The starting design was a 120-residue nanobody (VHH) directed at a bacterial RNA helicase. All structures and binding outcomes here were computed, and none was tested by experiment.

Target sequence: MKPNDVAAWMLALIEREGCLYQDDVVDYLVKQDAEELLRENADGNLVVGTQVLTAFRKLTESDVVWVKPDRYWRFRVAEDEPGREARG

Starting nanobody: QVQLVESGGGVVQPGRSLRLSCAASGFILSEEFDGWYRQAPGKQRELVASIFLRSGLTNYADSVKGRFTISRDNSKNTMYLQMNSLKPEDTAVYYCATLLFEDGDLKFYWGQGTQVTVSS

Residues are numbered sequentially along each chain, not by an antibody scheme. The nanobody sat on a largely helical surface. From CDR1, Glu32 formed a salt bridge with target Arg16, and Phe33 rested on target Ala8. In CDR2, Phe52 lay across target Ala8, Leu11, Glu15 and Leu59, while Arg54 and Ser55 hydrogen-bonded to that glutamate. CDR3 set Leu99, Phe101, Leu106 and Phe108 along the target's N-terminal stretch, from Met1 to Arg16. A few framework residues added contacts. Each mutant was built on the best design so far, called the baseline, and compared with it.

With Phe52→Tyr in CDR2, recognition of the target was predicted to deteriorate sharply. The phenylalanine had covered a mostly nonpolar patch around target Ala8, Leu11 and Leu59, and the mutant could not be placed reliably. An added hydroxyl may have been hard to accommodate in this particular design, but there were no dependable contacts to show why.

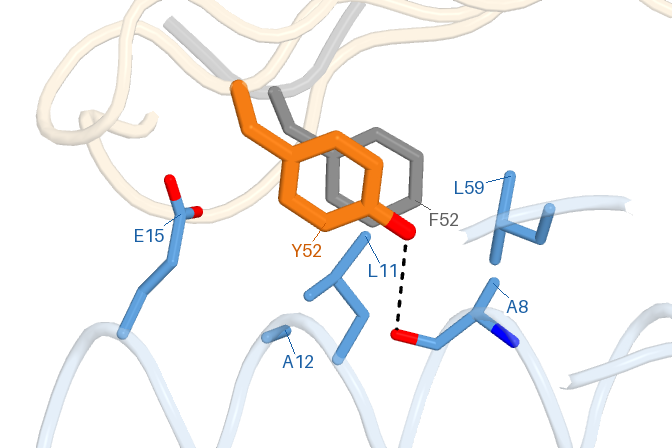
Phe52→Tyr, with the old side chain in gray, the new one in orange, and target Ala8, Leu11, Ala12, Glu15 and Leu59 in blue. Dashes in these pictures mark polar contacts in a single prediction; some don't hold up in repeat predictions, and the text doesn't count them.

Leu57→Tyr/Leu99→Tyr versus the baseline, in predicted binding: a large advantage to the baseline. Leu57 in CDR2 had only grazed target Leu11, Leu59 and Asp63, while Leu99 in CDR3 had leaned on target Trp9. No convincing binding mode emerged. Either ring may have been too bulky, but their effects could not be separated.

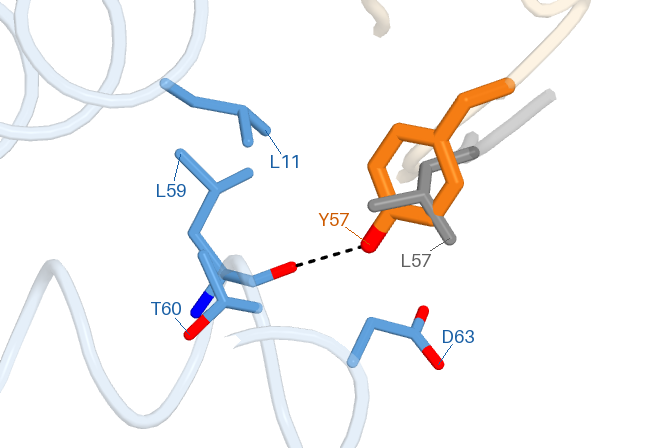
Leu57→Tyr beside target Leu11, Leu59, Thr60 and Asp63.

I'd call Glu32→Asn/Asn59→Gly a loser for modelled binding. Binder position 32 gave up its salt bridge with target Arg16, and position 59 in CDR2 its hydrogen bond to the backbone of target Leu59. Neither replacement held a lasting contact. Gains elsewhere, including a hydrogen bond from the backbone of binder Leu53 to target Glu15, apparently did not make up for those polar links.

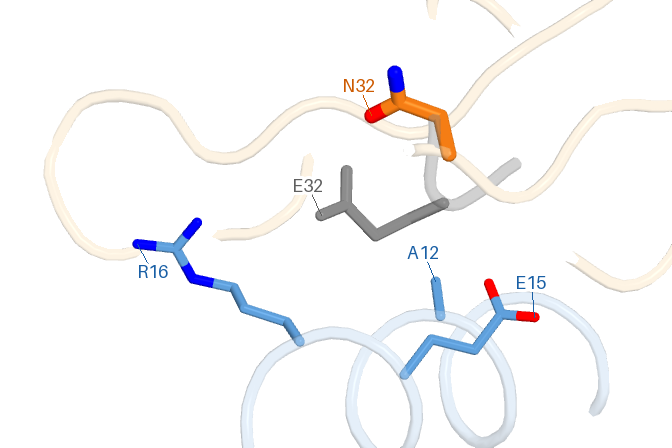
Glu32→Asn beside target Ala12, Glu15 and Arg16.

Once Phe52→Tyr/Phe101→Tyr was introduced, recognition was expected to weaken. Each substitution added a hydroxyl to an interface ring, one over the patch around target Leu11 and the other, in CDR3, against target Arg16. The mutant's placement was uncertain, so contacts could not explain why the setback was milder than with Phe52→Tyr alone.

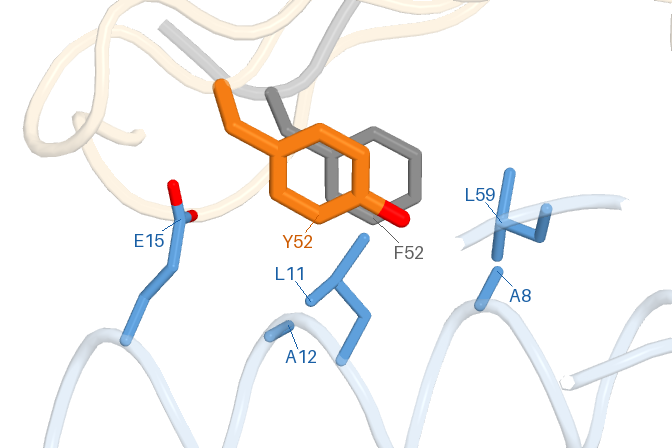
Phe52→Tyr among target Ala8, Leu11, Ala12, Glu15 and Leu59.

Between Glu32→Asn/Ser55→Arg and the baseline, the computed binding advantage went to the baseline. Binder Glu32 had paired with target Arg16, and Ser55 had hydrogen-bonded to target Glu15 through both backbone and side chain. Arginine could in principle pair with that glutamate, but no trustworthy complex was obtained. The lost charge, the much longer side chain or both may have been responsible.

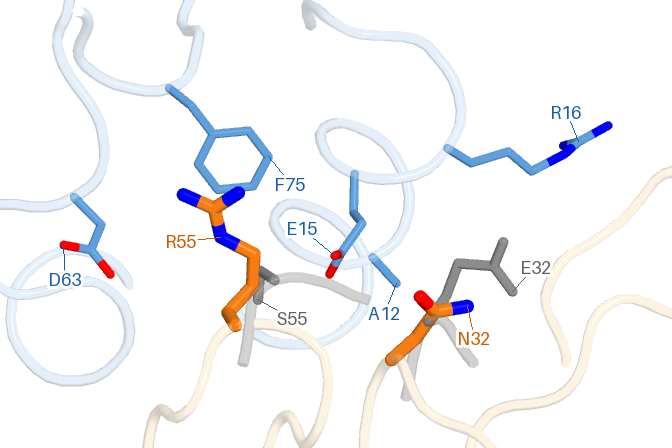
Ser55→Arg and Glu32→Asn with target Ala12, Glu15, Arg16, Asp63 and Phe75.

I'd rate Leu57→Lys/Leu99→Ile a heavy loser for predicted binding. Lysine put a positive charge where leucine had brushed target Asp63, and isoleucine moved the branch point of the side chain that had met target Trp9. The mutant had no well-defined position on the target, so any benefit from the charge could not be seen.

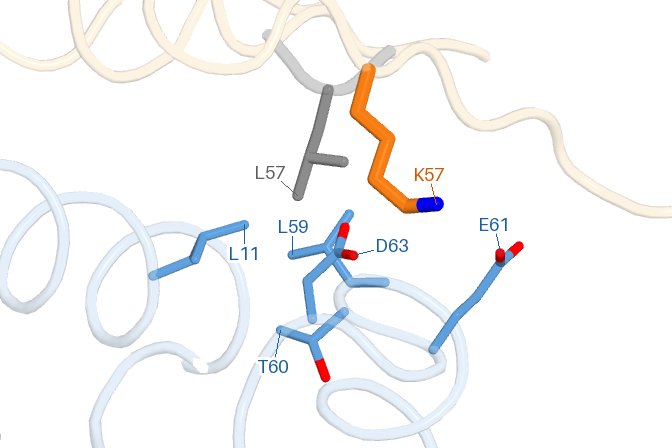
Leu57→Lys near target Leu11, Leu59, Glu61 and Asp63.

With Leu57→Arg/Asp105→Glu, recognition was predicted to improve. Where leucine had made only glancing contact, Arg57 lay against target Asp63 and formed a salt bridge with it. In CDR3, Asp105 had skimmed target Trp9 and Tyr28, and Glu105 found no regular partner. Binder Arg54 gained contact with target Arg16, while Glu32 and Ser55 lost some packing. The new charge pair seemed the likelier cause, although it was not tested alone. Both substitutions entered the baseline.

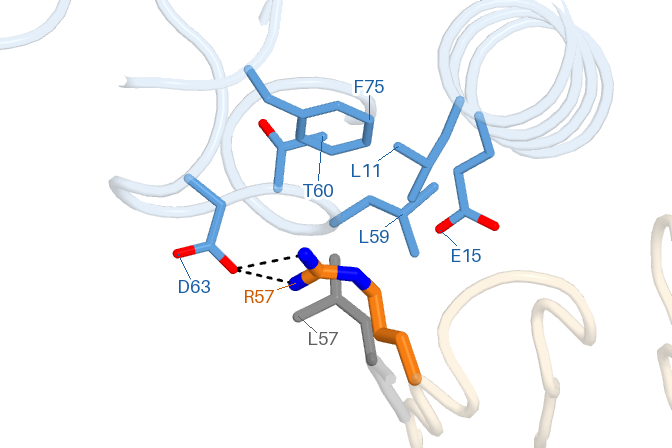
Leu57→Arg with target Leu11, Leu59, Asp63 and Phe75.

Arg57→Glu/Leu106→Trp against this baseline: a wide advantage to the baseline in modelled binding. Glutamate replaced the partner of target Asp63 with a like charge. In CDR3, Leu106 had fitted against target Ala12 and Leu13, with its backbone hydrogen-bonded to target Trp9. No credible arrangement was found for the mutant, and both repulsion and crowding by the large indole were plausible reasons.

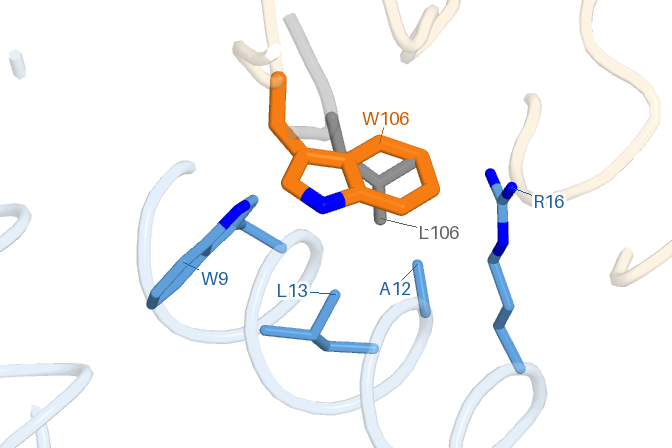
Leu106→Trp beside target Trp9, Ala12, Leu13 and Arg16.

I'd judge Glu32→Asn on its own a loser by a wide margin for computed binding. The shorter, neutral side chain could not reproduce the CDR1 salt bridge with target Arg16, and the nanobody no longer settled convincingly on the target. As a single substitution, it suggested that the charge or reach of Glu32 mattered, and that its loss had contributed to the earlier double mutants' results.

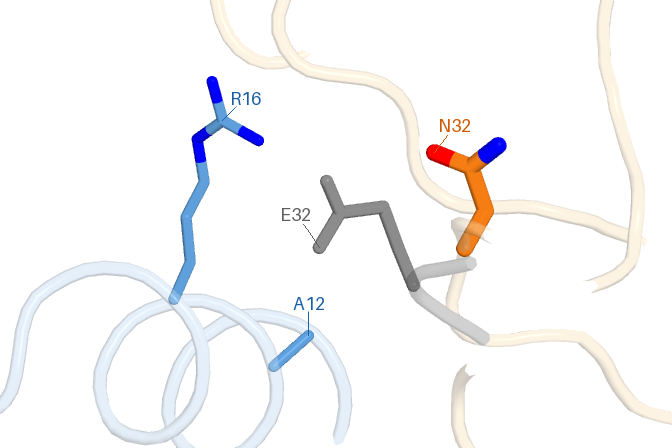
Glu32→Asn overlaid on the baseline's pose, with target Ala12 and Arg16.

When Leu99→Asn/Leu106→Tyr was made, recognition was expected to fall steeply. The two CDR3 leucines had together covered target Trp9, Ala12 and Leu13, and the mutant gave no dependable complex. A small polar amide and a larger phenol probably suited this hydrophobic stretch poorly, though either could have caused most of the damage.

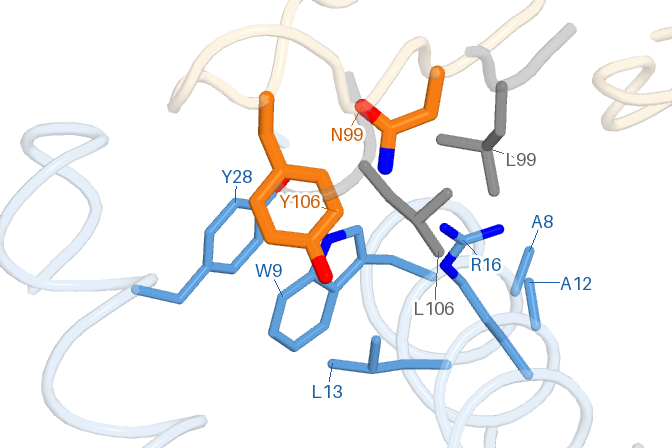
Leu106→Tyr and Leu99→Asn overlaid on the baseline's pose, near target Trp9, Ala12, Leu13 and Tyr28.

Glu32→Trp/Asn59→Trp versus the baseline: the predicted binding advantage lay strongly with the baseline. Trp32 spread over target Ala12, Glu15 and Arg16 but offered no salt bridge. Binder Trp59 kept the contact with target Leu59 and hydrogen-bonded to the backbone of target Lys58. Meanwhile, binder Arg54 lost its packing against target Glu15 and Arg16. Added aromatic surface appeared to be a poor exchange for the charge pair and those CDR2 contacts.

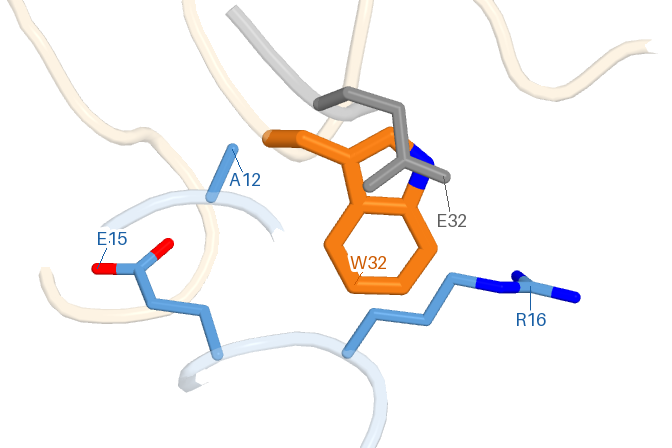
Glu32→Trp with target Ala12, Glu15 and Arg16.

I'd call Phe52→Gly/Leu99→Ile a severe loser for modelled binding. Phe52 had spanned target Ala8, Leu11, Ala12, Glu15 and Leu59, whereas glycine scarcely reached the glutamate. Ile99 met target Ala8 and Ala12 instead of Trp9, and binder Leu106 lost its backbone hydrogen bond to that tryptophan. Binder Glu32 gained packing as Arg54 lost it. Uncovering the nonpolar patch was probably costly, but the CDR3 rearrangement may have shared the blame.

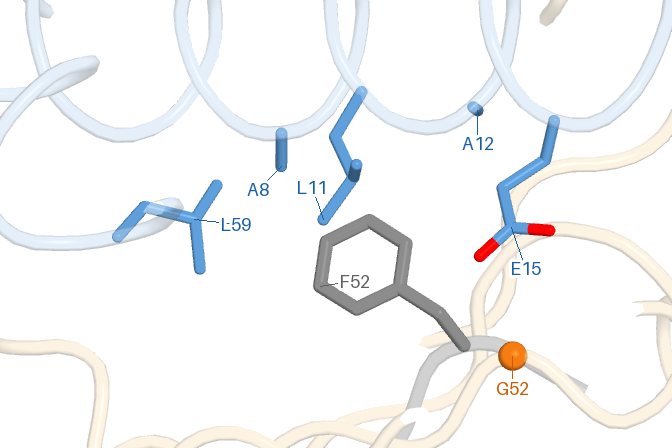
Phe52→Gly among target Ala8, Leu11, Ala12, Glu15 and Leu59.

With Phe52→Tyr/Phe101→Tyr made on the baseline carrying Arg57 and Glu105, recognition was predicted to improve. Both tyrosines kept the phenylalanines' contacts, and new packing appeared between binder Glu32 and target Arg16 and between binder Leu106 and target Trp9. The same pair had set the starting design back, so its value depended on context. Perhaps the Arg57 salt bridge steadied CDR2 enough to accommodate tyrosine, but neither hydroxyl showed a hydrogen bond to the target that would explain the gain. Both substitutions were carried forward.

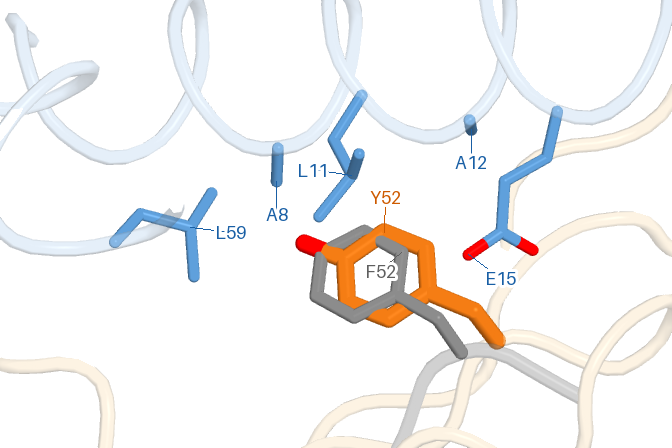
Phe52→Tyr with target Ala8, Leu11, Ala12, Glu15 and Leu59.

Phe108→Trp against the updated baseline, in computed binding: advantage to the mutant. This CDR3 phenylalanine had rested on target Asp5, and tryptophan kept that contact while extending to target Ala8. The larger ring probably helped by covering the next turn of the helix, where alanine presents a small nonpolar surface. Trp108 joined the baseline.

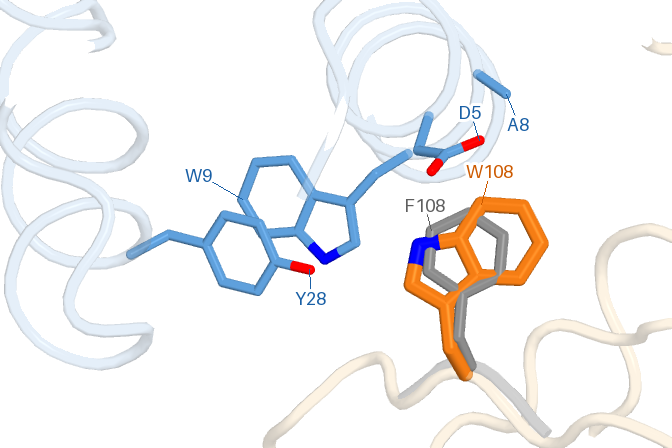
Phe108→Trp beside target Asp5, Ala8, Trp9 and Tyr28.

I'd count Tyr52→Phe/Arg57→Leu, which restored two starting CDR2 residues, a loser for predicted binding. Leu57 lost the salt bridge with target Asp63 and only grazed its surroundings, while the ring at binder position 52 traded target Ala12 for Leu59. The nanobody shifted, losing the Leu106 hydrogen bond to target Trp9, Arg54's packing against target Arg16, and a salt bridge that Glu105 had by then formed with target Lys31. This fitted an anchoring role for Arg57 without isolating it.

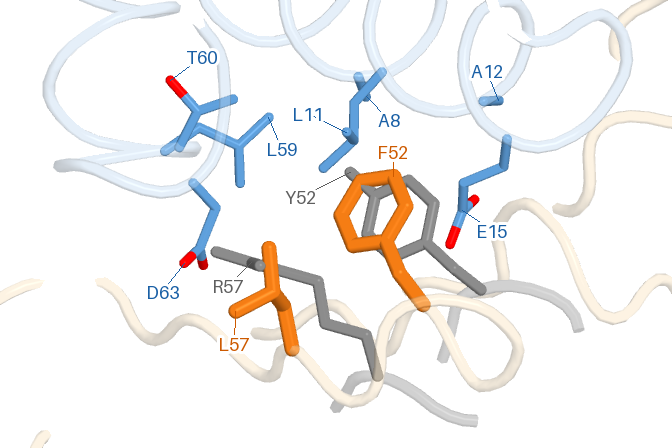
Tyr52→Phe and Arg57→Leu with target Ala8, Leu11, Ala12, Glu15, Leu59 and Asp63.

After Ser55→Leu/Arg57→Gln, recognition was expected to deteriorate greatly. Leu55 lay against target Leu11, Glu15 and Phe75 but gave up serine's hydrogen bond to the glutamate. Gln57 hydrogen-bonded to the backbone of target Leu59 instead of pairing with Asp63. Binder Glu32 and Arg54 also lost packing against target Arg16, though framework Tyr37 gained a hydrogen bond to target Asp5. The new contacts seemingly could not replace the polar partners taken from two acidic target residues.

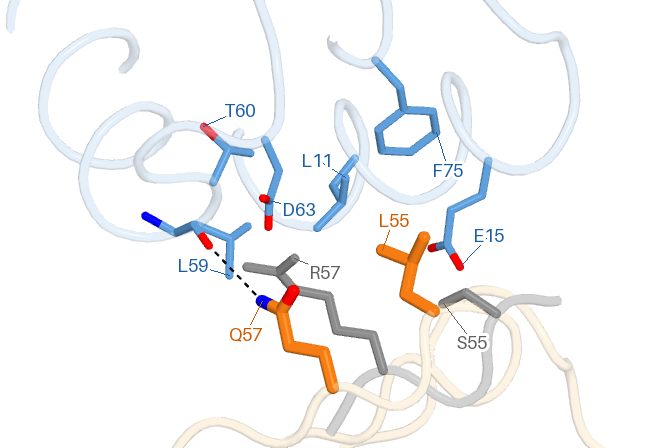
Arg57→Gln and Ser55→Leu with target Leu11, Glu15, Leu59, Asp63 and Phe75.

The best design overall carried Phe52→Tyr/Leu57→Arg/Phe101→Tyr/Asp105→Glu/Phe108→Trp. It was predicted to bind far better than the starting nanobody, and its interface was modelled with confidence.

Final nanobody: QVQLVESGGGVVQPGRSLRLSCAASGFILSEEFDGWYRQAPGKQRELVASIYLRSGRTNYADSVKGRFTISRDNSKNTMYLQMNSLKPEDTAVYYCATLLYEDGELKWYWGQGTQVTVSS

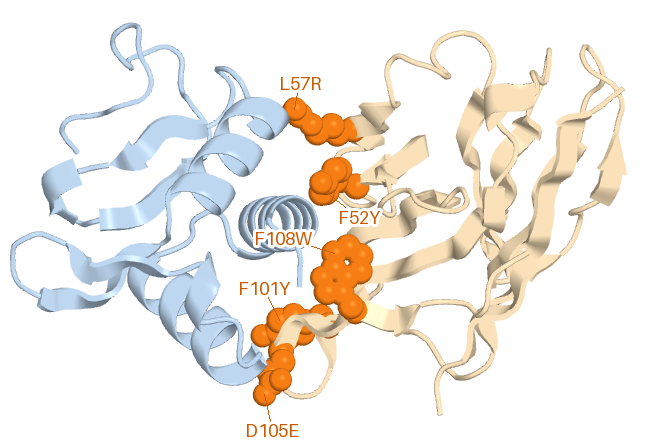
The whole final complex, with the target in pale blue, the binder in pale orange and the side chains that differ from the start as orange spheres.

The predictions favored a binder that covered the target's nonpolar helical face and met the charges around it. Coverage came from an aromatic ring at binder position 52 over target Ala8, Leu11 and Ala12, Phe33 on target Ala8, leucines at 99 and 106 around target Trp9, and tryptophan at 108 over target Asp5 and Ala8. The preferred polar partners were glutamate at 32 for target Arg16, a small hydrogen-bonding serine at 55 for target Glu15, and arginine at 57 for target Asp63. Binder Arg54 and Tyr101 also lay against target Arg16, and Glu105 reached target Lys31. The support for Glu32 and Trp108 came from single substitutions, while most other preferences were inferred from pairs.

The predictions went against mutants that removed the charge at binder position 32, replaced Arg57 or Ser55, stripped the ring from 52, or altered the leucines at 99 and 106. Extra bulk did not make up for a lost polar partner. Tyrosines at 52 and 101 were favored only once Arg57 and Glu105 were present, so that pair is best judged together with the rest of the interface.